# Minibinder variants against PhoU

The target was the phosphate-specific transport system accessory protein PhoU from Bacillota.

Target sequence: MRKRFDDELRHLNDLVLEMASLNESAIKKAISLLDEKDKDIAEEVIQDEKRTDQYEKIIQDQCLKIFVEQQPAASDLRRVSSALKMITDLERIGDNARDIAEICMGLADDGDTTSLPLIKEMAEATVNLLNRSIDSFVNLDLDLAKKIDDEDDVIDNYFVMIRDQLIDIIKSDFNPAAAIDYIMIAKYLERISDHGVNIAYWVIFTIEGSRS

Starting binder: LDLSPKARARFIRVFNRVFNAFIEAVEEAGGSGELEEEAARSYDKALRKILREHGLGHLVAESDALNN

The predicted pose of the binder on its target:
Amino acid sequence: MRKRFDDELRHLNDLVLEMASLNESAIKKAISLLDEKDKDIAEEVIQDEKRTDQYEKIIQDQCLKIFVEQQPAASDLRRVSSALKMITDLERIGDNARDIAEICMGLADDGDTTSLPLIKEMAEATVNLLNRSIDSFVNLDLDLAKKIDDEDDVIDNYFVMIRDQLIDIIKSDFNPAAAIDYIMIAKYLERISDHGVNIAYWVIFTIEGSRS
Amino acid sequence: LDLSPKARARFIRVFNRVFNAFIEAVEEAGGSGELEEEAARSYDKALRKILREHGLGHLVAESDALNN
Repeated sequence: MRKRFDDELRHLNDLVLEMASLNESAIKKAISLLDEKDKDIAEEVIQDEKRTDQYEKIIQDQCLKIFVEQQPAASDLRRVSSALKMITDLERIGDNARDIAEICMGLADDGDTTSLPLIKEMAEATVNLLNRSIDSFVNLDLDLAKKIDDEDDVIDNYFVMIRDQLIDIIKSDFNPAAAIDYIMIAKYLERISDHGVNIAYWVIFTIEGSRS
Repeated sequence: LDLSPKARARFIRVFNRVFNAFIEAVEEAGGSGELEEEAARSYDKALRKILREHGLGHLVAESDALNN
């Protein structure tokens, strides 16, 4: 009877969802620091990253437990192995959220008051892509997973628009150090989106046995 | 896992290489169930080998005892 194996897979799935939820919260909190500088929120992002590291270890242990306790069919082996690969992407997302928060607090410490609403729009699009990638994993939704690569084009377009806006701002005596900080925030958001695309490719591998 | 952080990182790097070989073998199987099951058996064998090599051999010994 495979009931214990299915229970272990459900538990694994729940752990991945919890890790992803921490990432979503951390990204939103990090970006909120652009509006209002708050040391307590910045500390929460750091704690969320530390919890993400803990979930990575817990999920690694759960995956190995499933491998050793059962001899799963190839499709189930794909599912457990893909989850193990996804947690690398999820952990790096947590790292990137922490890096964004540190940049935002540095901008606040330097007294920067620049308004770049495109960065918030990019962050919203990035979080939406990540959520849809995770939904495709939870639901084993092949059609959704295959659409995620097209959704990444939206993120890429935001990066270009922000870069062009910063180039124009620099021409008008804008602080070059702050401009570099803003492009780095956008770069970290782009990297988060890339990790969301990787998660979607692991979902496709889980369902079809190939990532294309 | 009962590994130091450094030992865990080493194991995960080696695991990623073994898993990448599995991915390639599954993709080369092209939807053939027989070839994919053979890839899965090779991956299981490689995983048990690296578990023994990285201080996790007790997990393999328990599994071998149950399976004869």

Every binding verdict here came from assessing a predicted interface, so neither structures nor outcomes were measured.

## The nonpolar faces of helices 1 and 2

With Phe19→Tyr built into the binder, the target was predicted to find it a looser partner. In the parent, Phe19 on helix 1 lay against the target's Ser81, Lys85, Trp202 and Phe205. The mutant could not be placed reliably, so its contacts were unknown. The added hydroxyl may have been costly to bury without a hydrogen-bond partner.

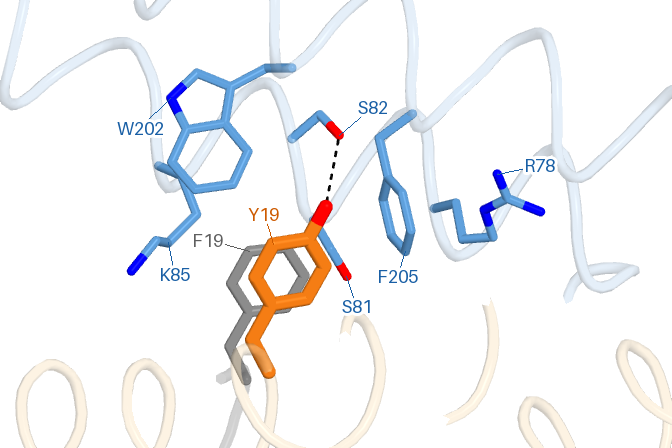
Phe19→Tyr, with the old side chain in gray, the new one in orange and target residues, including Ser81, Lys85, Trp202 and Phe205, in blue. In every panel, a dashed line is a polar contact in that particular model; some don't hold up in repeat predictions, and the text doesn't count them.

For Ile23→Asn, the predicted call was reduced binding. Ile23, a turn further along helix 1, rested on the target's Trp202 and Phe205. No trustworthy pose emerged for the mutant, but a polar amide would plausibly cover those rings less well than a branched hydrocarbon.

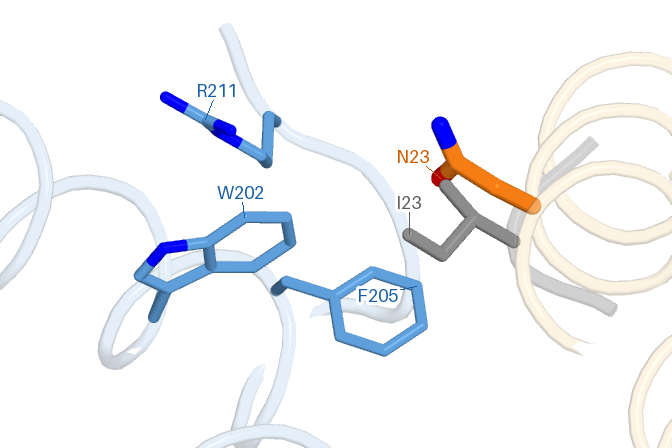
Ile23→Asn beside target Trp202, Phe205 and Arg211.

Per the model, Leu47→Ala probably lowered affinity for the target. Leu47 reached from helix 2 to the target's Phe67. The mutant's binding position was uncertain, though alanine's methyl group was likely too short to span that gap.

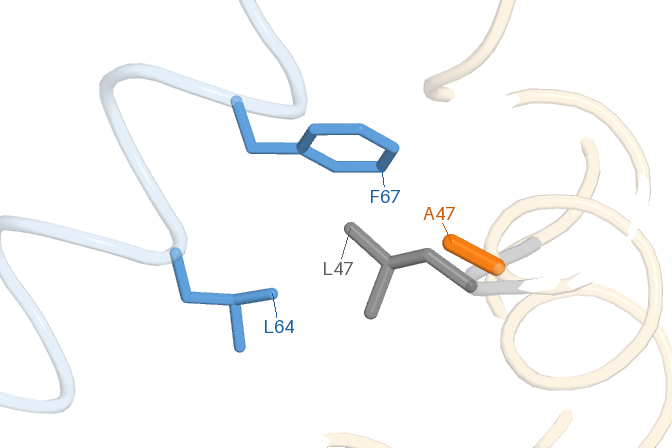
Leu47→Ala with target Leu64 and Phe67.

In silico, Phe22→Val weakened affinity. Phe22 on helix 1 sat against the target's Leu77 and Arg78, and the valine mutant gave no dependable complex. A broad ring can cover both a leucine and the hydrocarbon stem of an arginine, which valine presumably could not. The starting design remained the parent.

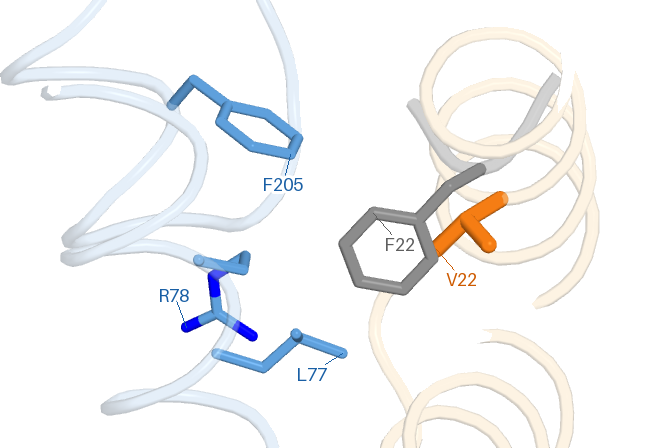
Phe22→Val near target Leu77, Arg78 and Phe205.

## Around the target's Arg78 and Lys85

With Glu36→Gln in helix 2, the binder was expected to be an essentially unchanged partner. Glu36 had touched the target's Ala74 and formed a salt bridge with its Arg78, whereas neutral Gln36 only grazed target Glu208. Several contacts elsewhere shifted too. The salt bridge appeared dispensable, but the change was not kept.

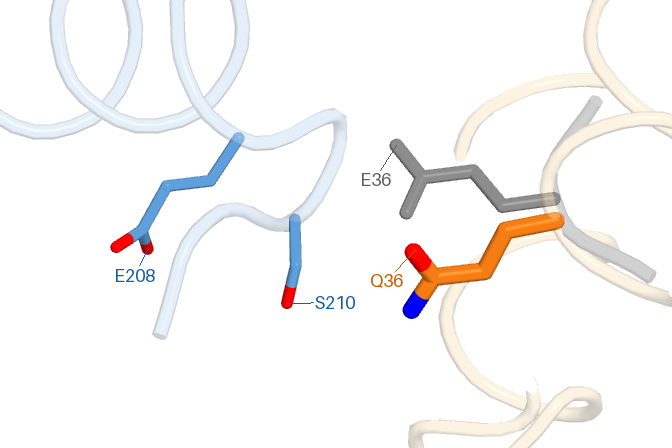
Glu36→Gln near target Glu208 and Ser210, with the old binder laid onto the new pose.

The prediction for Asn16→Asp was no real effect on binding. On helix 1, a hydrogen bond to the target's Lys85 became a salt bridge. The cost of stripping water from the charges may have offset their attraction, and the parent was retained.

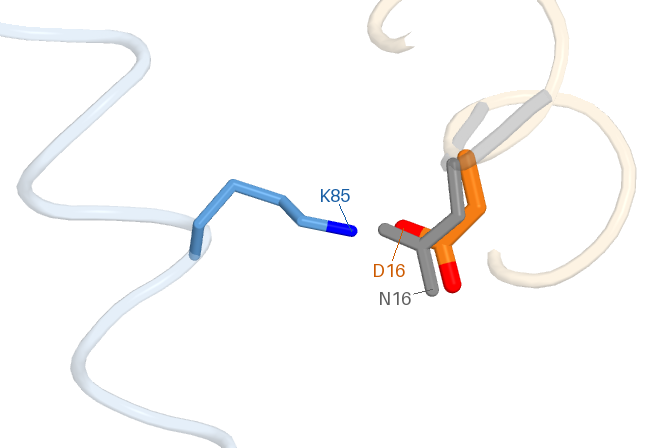
Asn16→Asp beside target Lys85.

According to the model, Asn16→Tyr probably boosted affinity. In place of the hydrogen bond to target Lys85, Tyr16 lay against the target's Gln60 and Leu84, hydrogen bonding to Gln60 and to the Leu84 backbone. Binder Phe19 lost its contact with target Ser81. The ring seemed to cover surface that neither asparagine nor aspartate could reach. This mutant became the parent.

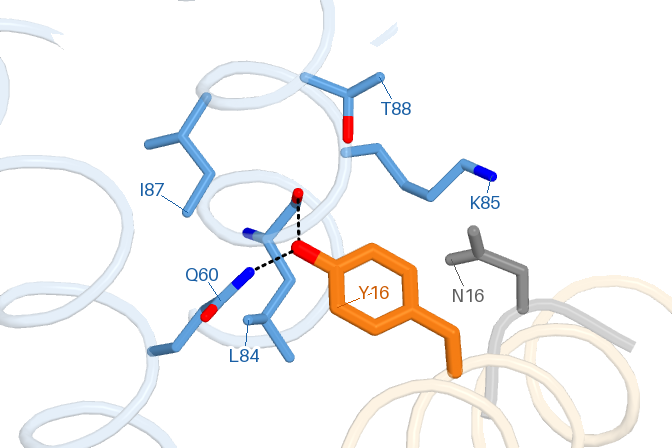
Asn16→Tyr among target Gln60, Leu84, Lys85, Ile87 and Thr88.

## Around the target's Leu77 and Leu64

In silico, Ala40→Val left affinity about where it was. Ala40 on helix 2 met the target's Ala74, and valine reached its Leu77 as well. Other contacts appeared, including binder Leu59 with target Val68. There was evidently room for a larger residue, but the extra contacts brought no clear benefit and Ala40 stayed.

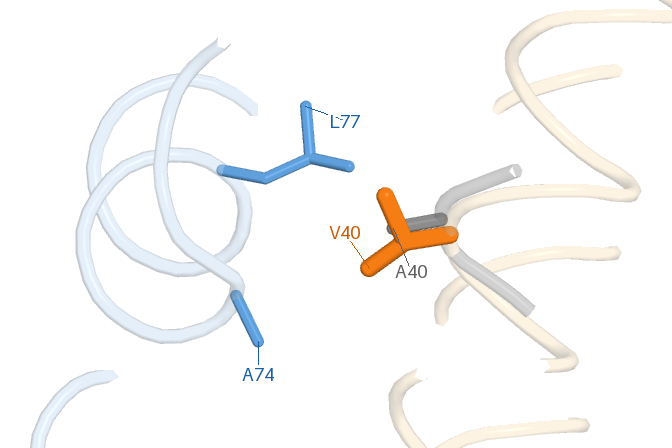
Ala40→Val with target Ala74 and Leu77.

Carrying Phe22→Arg, the binder was predicted to be a far looser partner. In this parent Phe22 leaned on the target's Leu77, and the mutant had no reliable placement. Arginine would bring a positive charge to a nonpolar contact next to target Arg78. Together with the valine result, this suggested that the position needed both bulk and hydrophobicity.

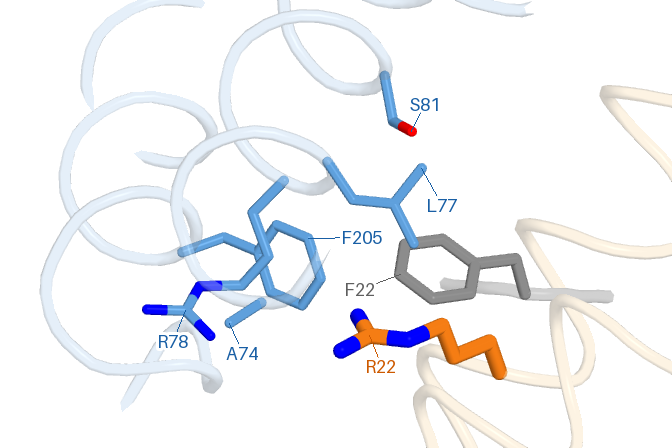
Phe22→Arg among target Ala74, Leu77, Arg78, Ser81 and Phe205.

For Phe11→Leu, the computed verdict was weaker binding. Phe11 on helix 1 pressed against the target's Leu64, which leucine hardly reached. Binder Phe19 and Phe22 gained contacts, but binder Tyr43 came away from target Phe67 and Leu77. Hydrophobicity alone apparently did not replace the ring's reach, so Phe11 stayed.

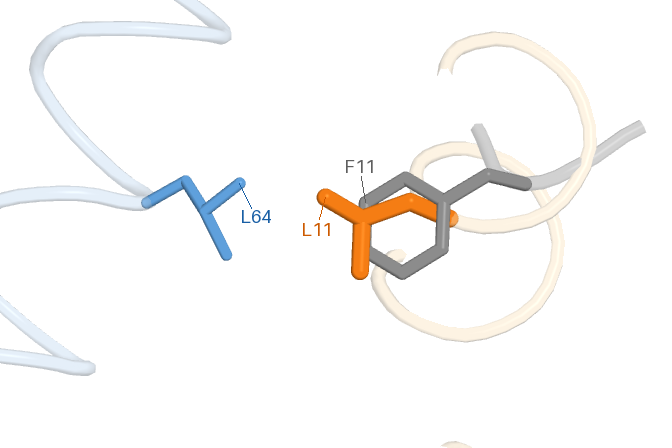
Phe11→Leu beside target Leu64.

## The target's loops and nearby helices

Per the model, the combination of Asn20→Trp, Val26→Leu and Leu66→Glu probably lowered affinity sharply. On the parent's helix 1, Asn20 hydrogen bonded to target Lys85, and Val26 fitted against target Phe205 and the loop residue Gly209. Leu66 on helix 3 only brushed target Arg4. The mutant yielded no convincing complex. Crowding by the larger helix 1 residues was one possible cause, but no single change could be blamed, and none was kept.

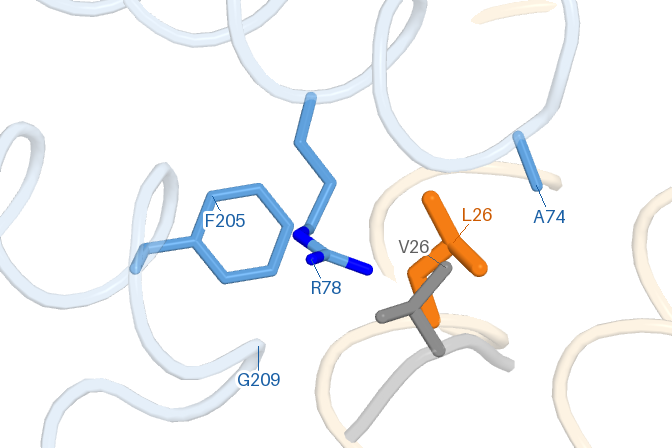
Val26→Leu with target Ala74, Arg78, Phe205 and Gly209.

In silico, Asp44→His raised affinity greatly. Asp44 on helix 2 had scarcely met the target's Gln71. His44 settled against that loop residue and target Leu77, and hydrogen bonded to the backbone of target Pro72. An imidazole offers a flat packing surface and, unlike a carboxylate, can donate a hydrogen bond to a carbonyl, which may explain the gain. Some contacts were lost elsewhere, including the bond from binder Tyr16 to the target's Leu84 backbone. This mutant, carrying Tyr16 and His44, became the parent.

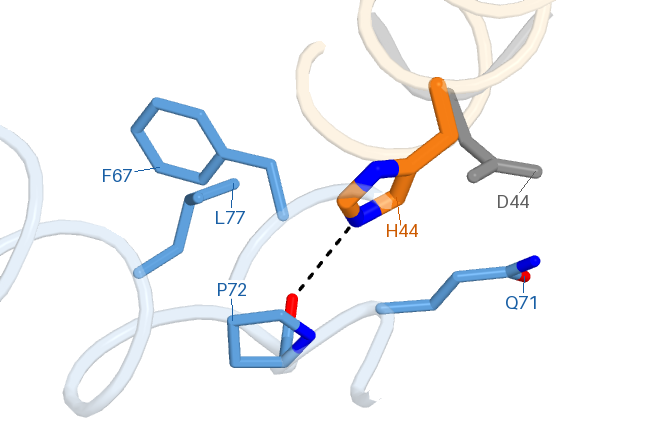
Asp44→His with target Phe67, Gln71, Pro72 and Leu77.

## The patch around the target's Phe67

With Phe11→Met, Ile12→His and Tyr43→Val together, the target was expected to find the binder a much looser partner. On helix 1, Met11 still met target Leu64, and His12, like isoleucine, only skimmed target Gln60. On helix 2, Val43 kept tyrosine's contact with target Phe67 but not with Leu77. Binder Arg8 also lost its hold on target Lys57 and Gln60. Either loss could have mattered, but the changes were not tested separately. All were dropped.

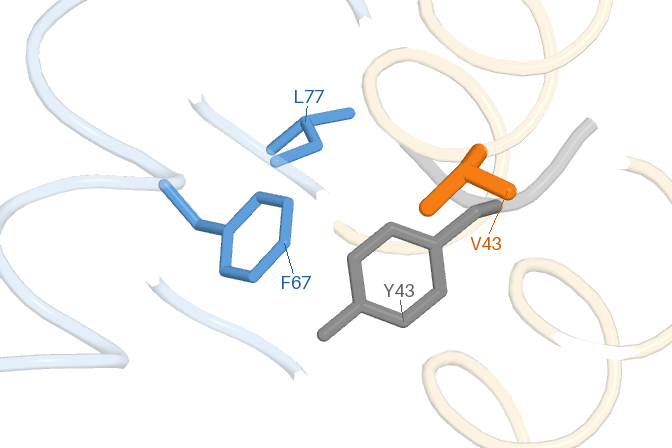
Tyr43→Val beside target Phe67 and Leu77.

For Tyr43→Phe, the predicted call was little difference in binding. Phe43 covered the target's Phe67 and Leu77 as tyrosine had, suggesting that the hydroxyl was unnecessary. Binder Glu37 gained a contact with target Ala74, while binder Leu47 and Leu51 drew away from target Leu64. The parent kept Tyr43.

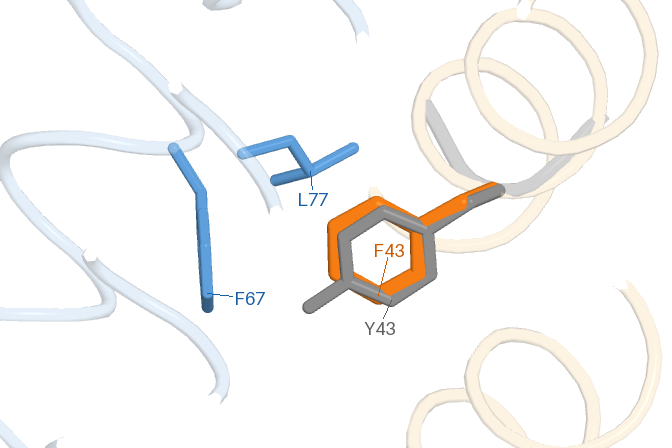
Tyr43→Phe beside target Phe67 and Leu77.

The model indicated that Phe15→Tyr probably reduced affinity. Both rings reached from helix 1 to the target's Leu64, Phe67 and Leu84, and tyrosine added a hydrogen bond to the Leu64 backbone. Among other shifts, binder Tyr16 traded its bond to target Gln60 for one to the Leu84 backbone. The contacts did not clearly explain the decline, although burying a hydroxyl in this nonpolar site may have cost more than its bond returned. Phe15 stayed.

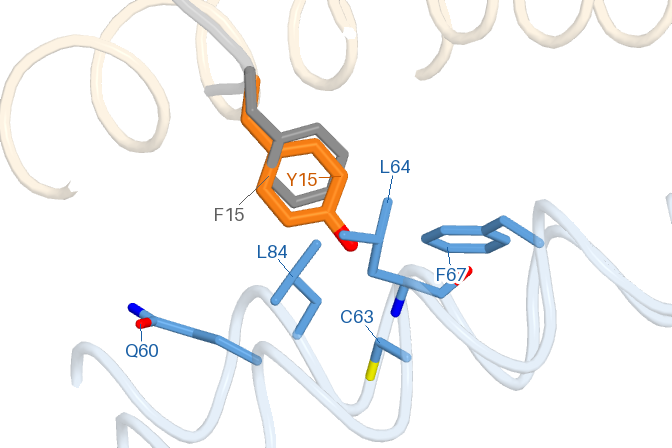
Phe15→Tyr among target Gln60, Cys63, Leu64, Phe67 and Leu84.

In silico, Phe19→Val, Tyr43→Phe and Ser63→Ala together raised affinity by a large margin. Val19 kept contact with the target's Ser81 and Leu84 but gave up Lys85, while Phe43 stayed on target Phe67 and Leu77. On helix 3, Ala63 lost serine's hydrogen bond to the target's Val68 backbone but lay against both Val68 and Glu69. Binder Tyr16 now met target Lys85 and bonded to the Leu84 backbone instead of Gln60, and binder Ile12 closed in on target Gln60.

Since Tyr43→Phe alone had been neutral, the gain probably involved one or both of the other changes. A smaller residue at position 19 may have let helix 1 seat better, but no mutant isolated that effect. All three changes were kept.

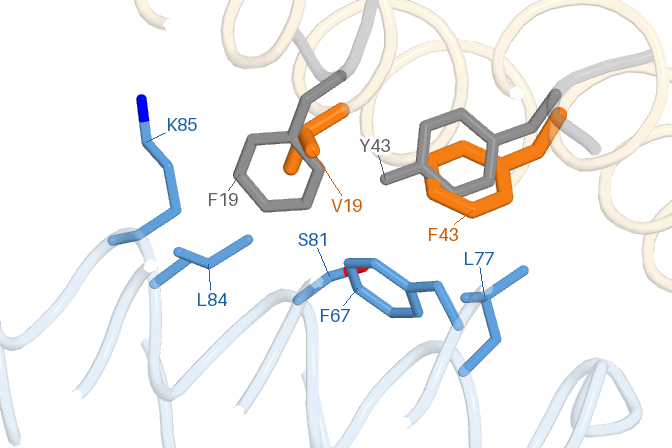
Phe19→Val and Tyr43→Phe with target Phe67, Leu77, Ser81, Leu84 and Lys85.

## The whole interface

The best design overall combined Asn16→Tyr, Phe19→Val, Tyr43→Phe, Asp44→His and Ser63→Ala. Its interface was modelled with confidence, and it was predicted to bind far better than the starting design.

Final binder: LDLSPKARARFIRVFYRVVNAFIEAVEEAGGSGELEEEAARSFHKALRKILREHGLGHLVAEADALNN

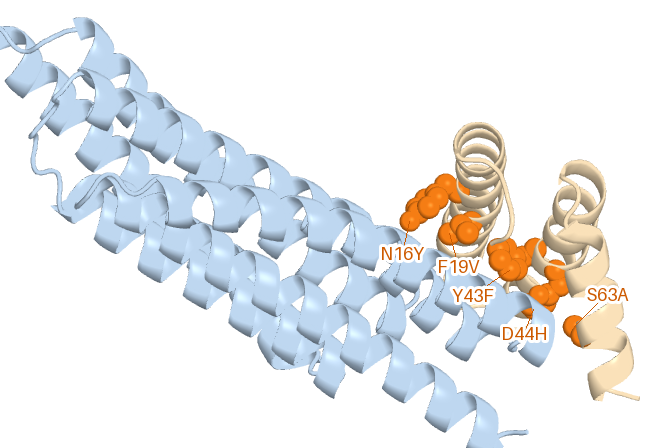
The final complex, with the target in pale blue, the binder in pale orange and side chains that differ from the start as orange spheres.

The predictions favored a largely nonpolar binder face across helices 1 and 2. Phe11 and Phe15 covered the target's Leu64 region, Phe22 its Leu77 and Arg78, Ile23 its Trp202 and Phe205, and Leu47 its Phe67. Binder position 43 accepted either phenylalanine or tyrosine. Rings able both to pack and to hydrogen bond were preferred at binder positions 16 and 44, with tyrosine by target Leu84 and histidine at the target's Gln71–Pro72 loop. Binder Val19 and Ala63 were supported only as part of a combination.

The predictions disfavored smaller side chains at binder positions 11, 22 and 47, added hydroxyls at 15 and 19, a positive charge at 22 and a polar amide at 23. Making a salt bridge at position 16 or removing one at 36 mattered little. The modelled target chiefly favored well-fitted nonpolar side chains, joined by polar rings at 16 and 44 that could reach its backbone.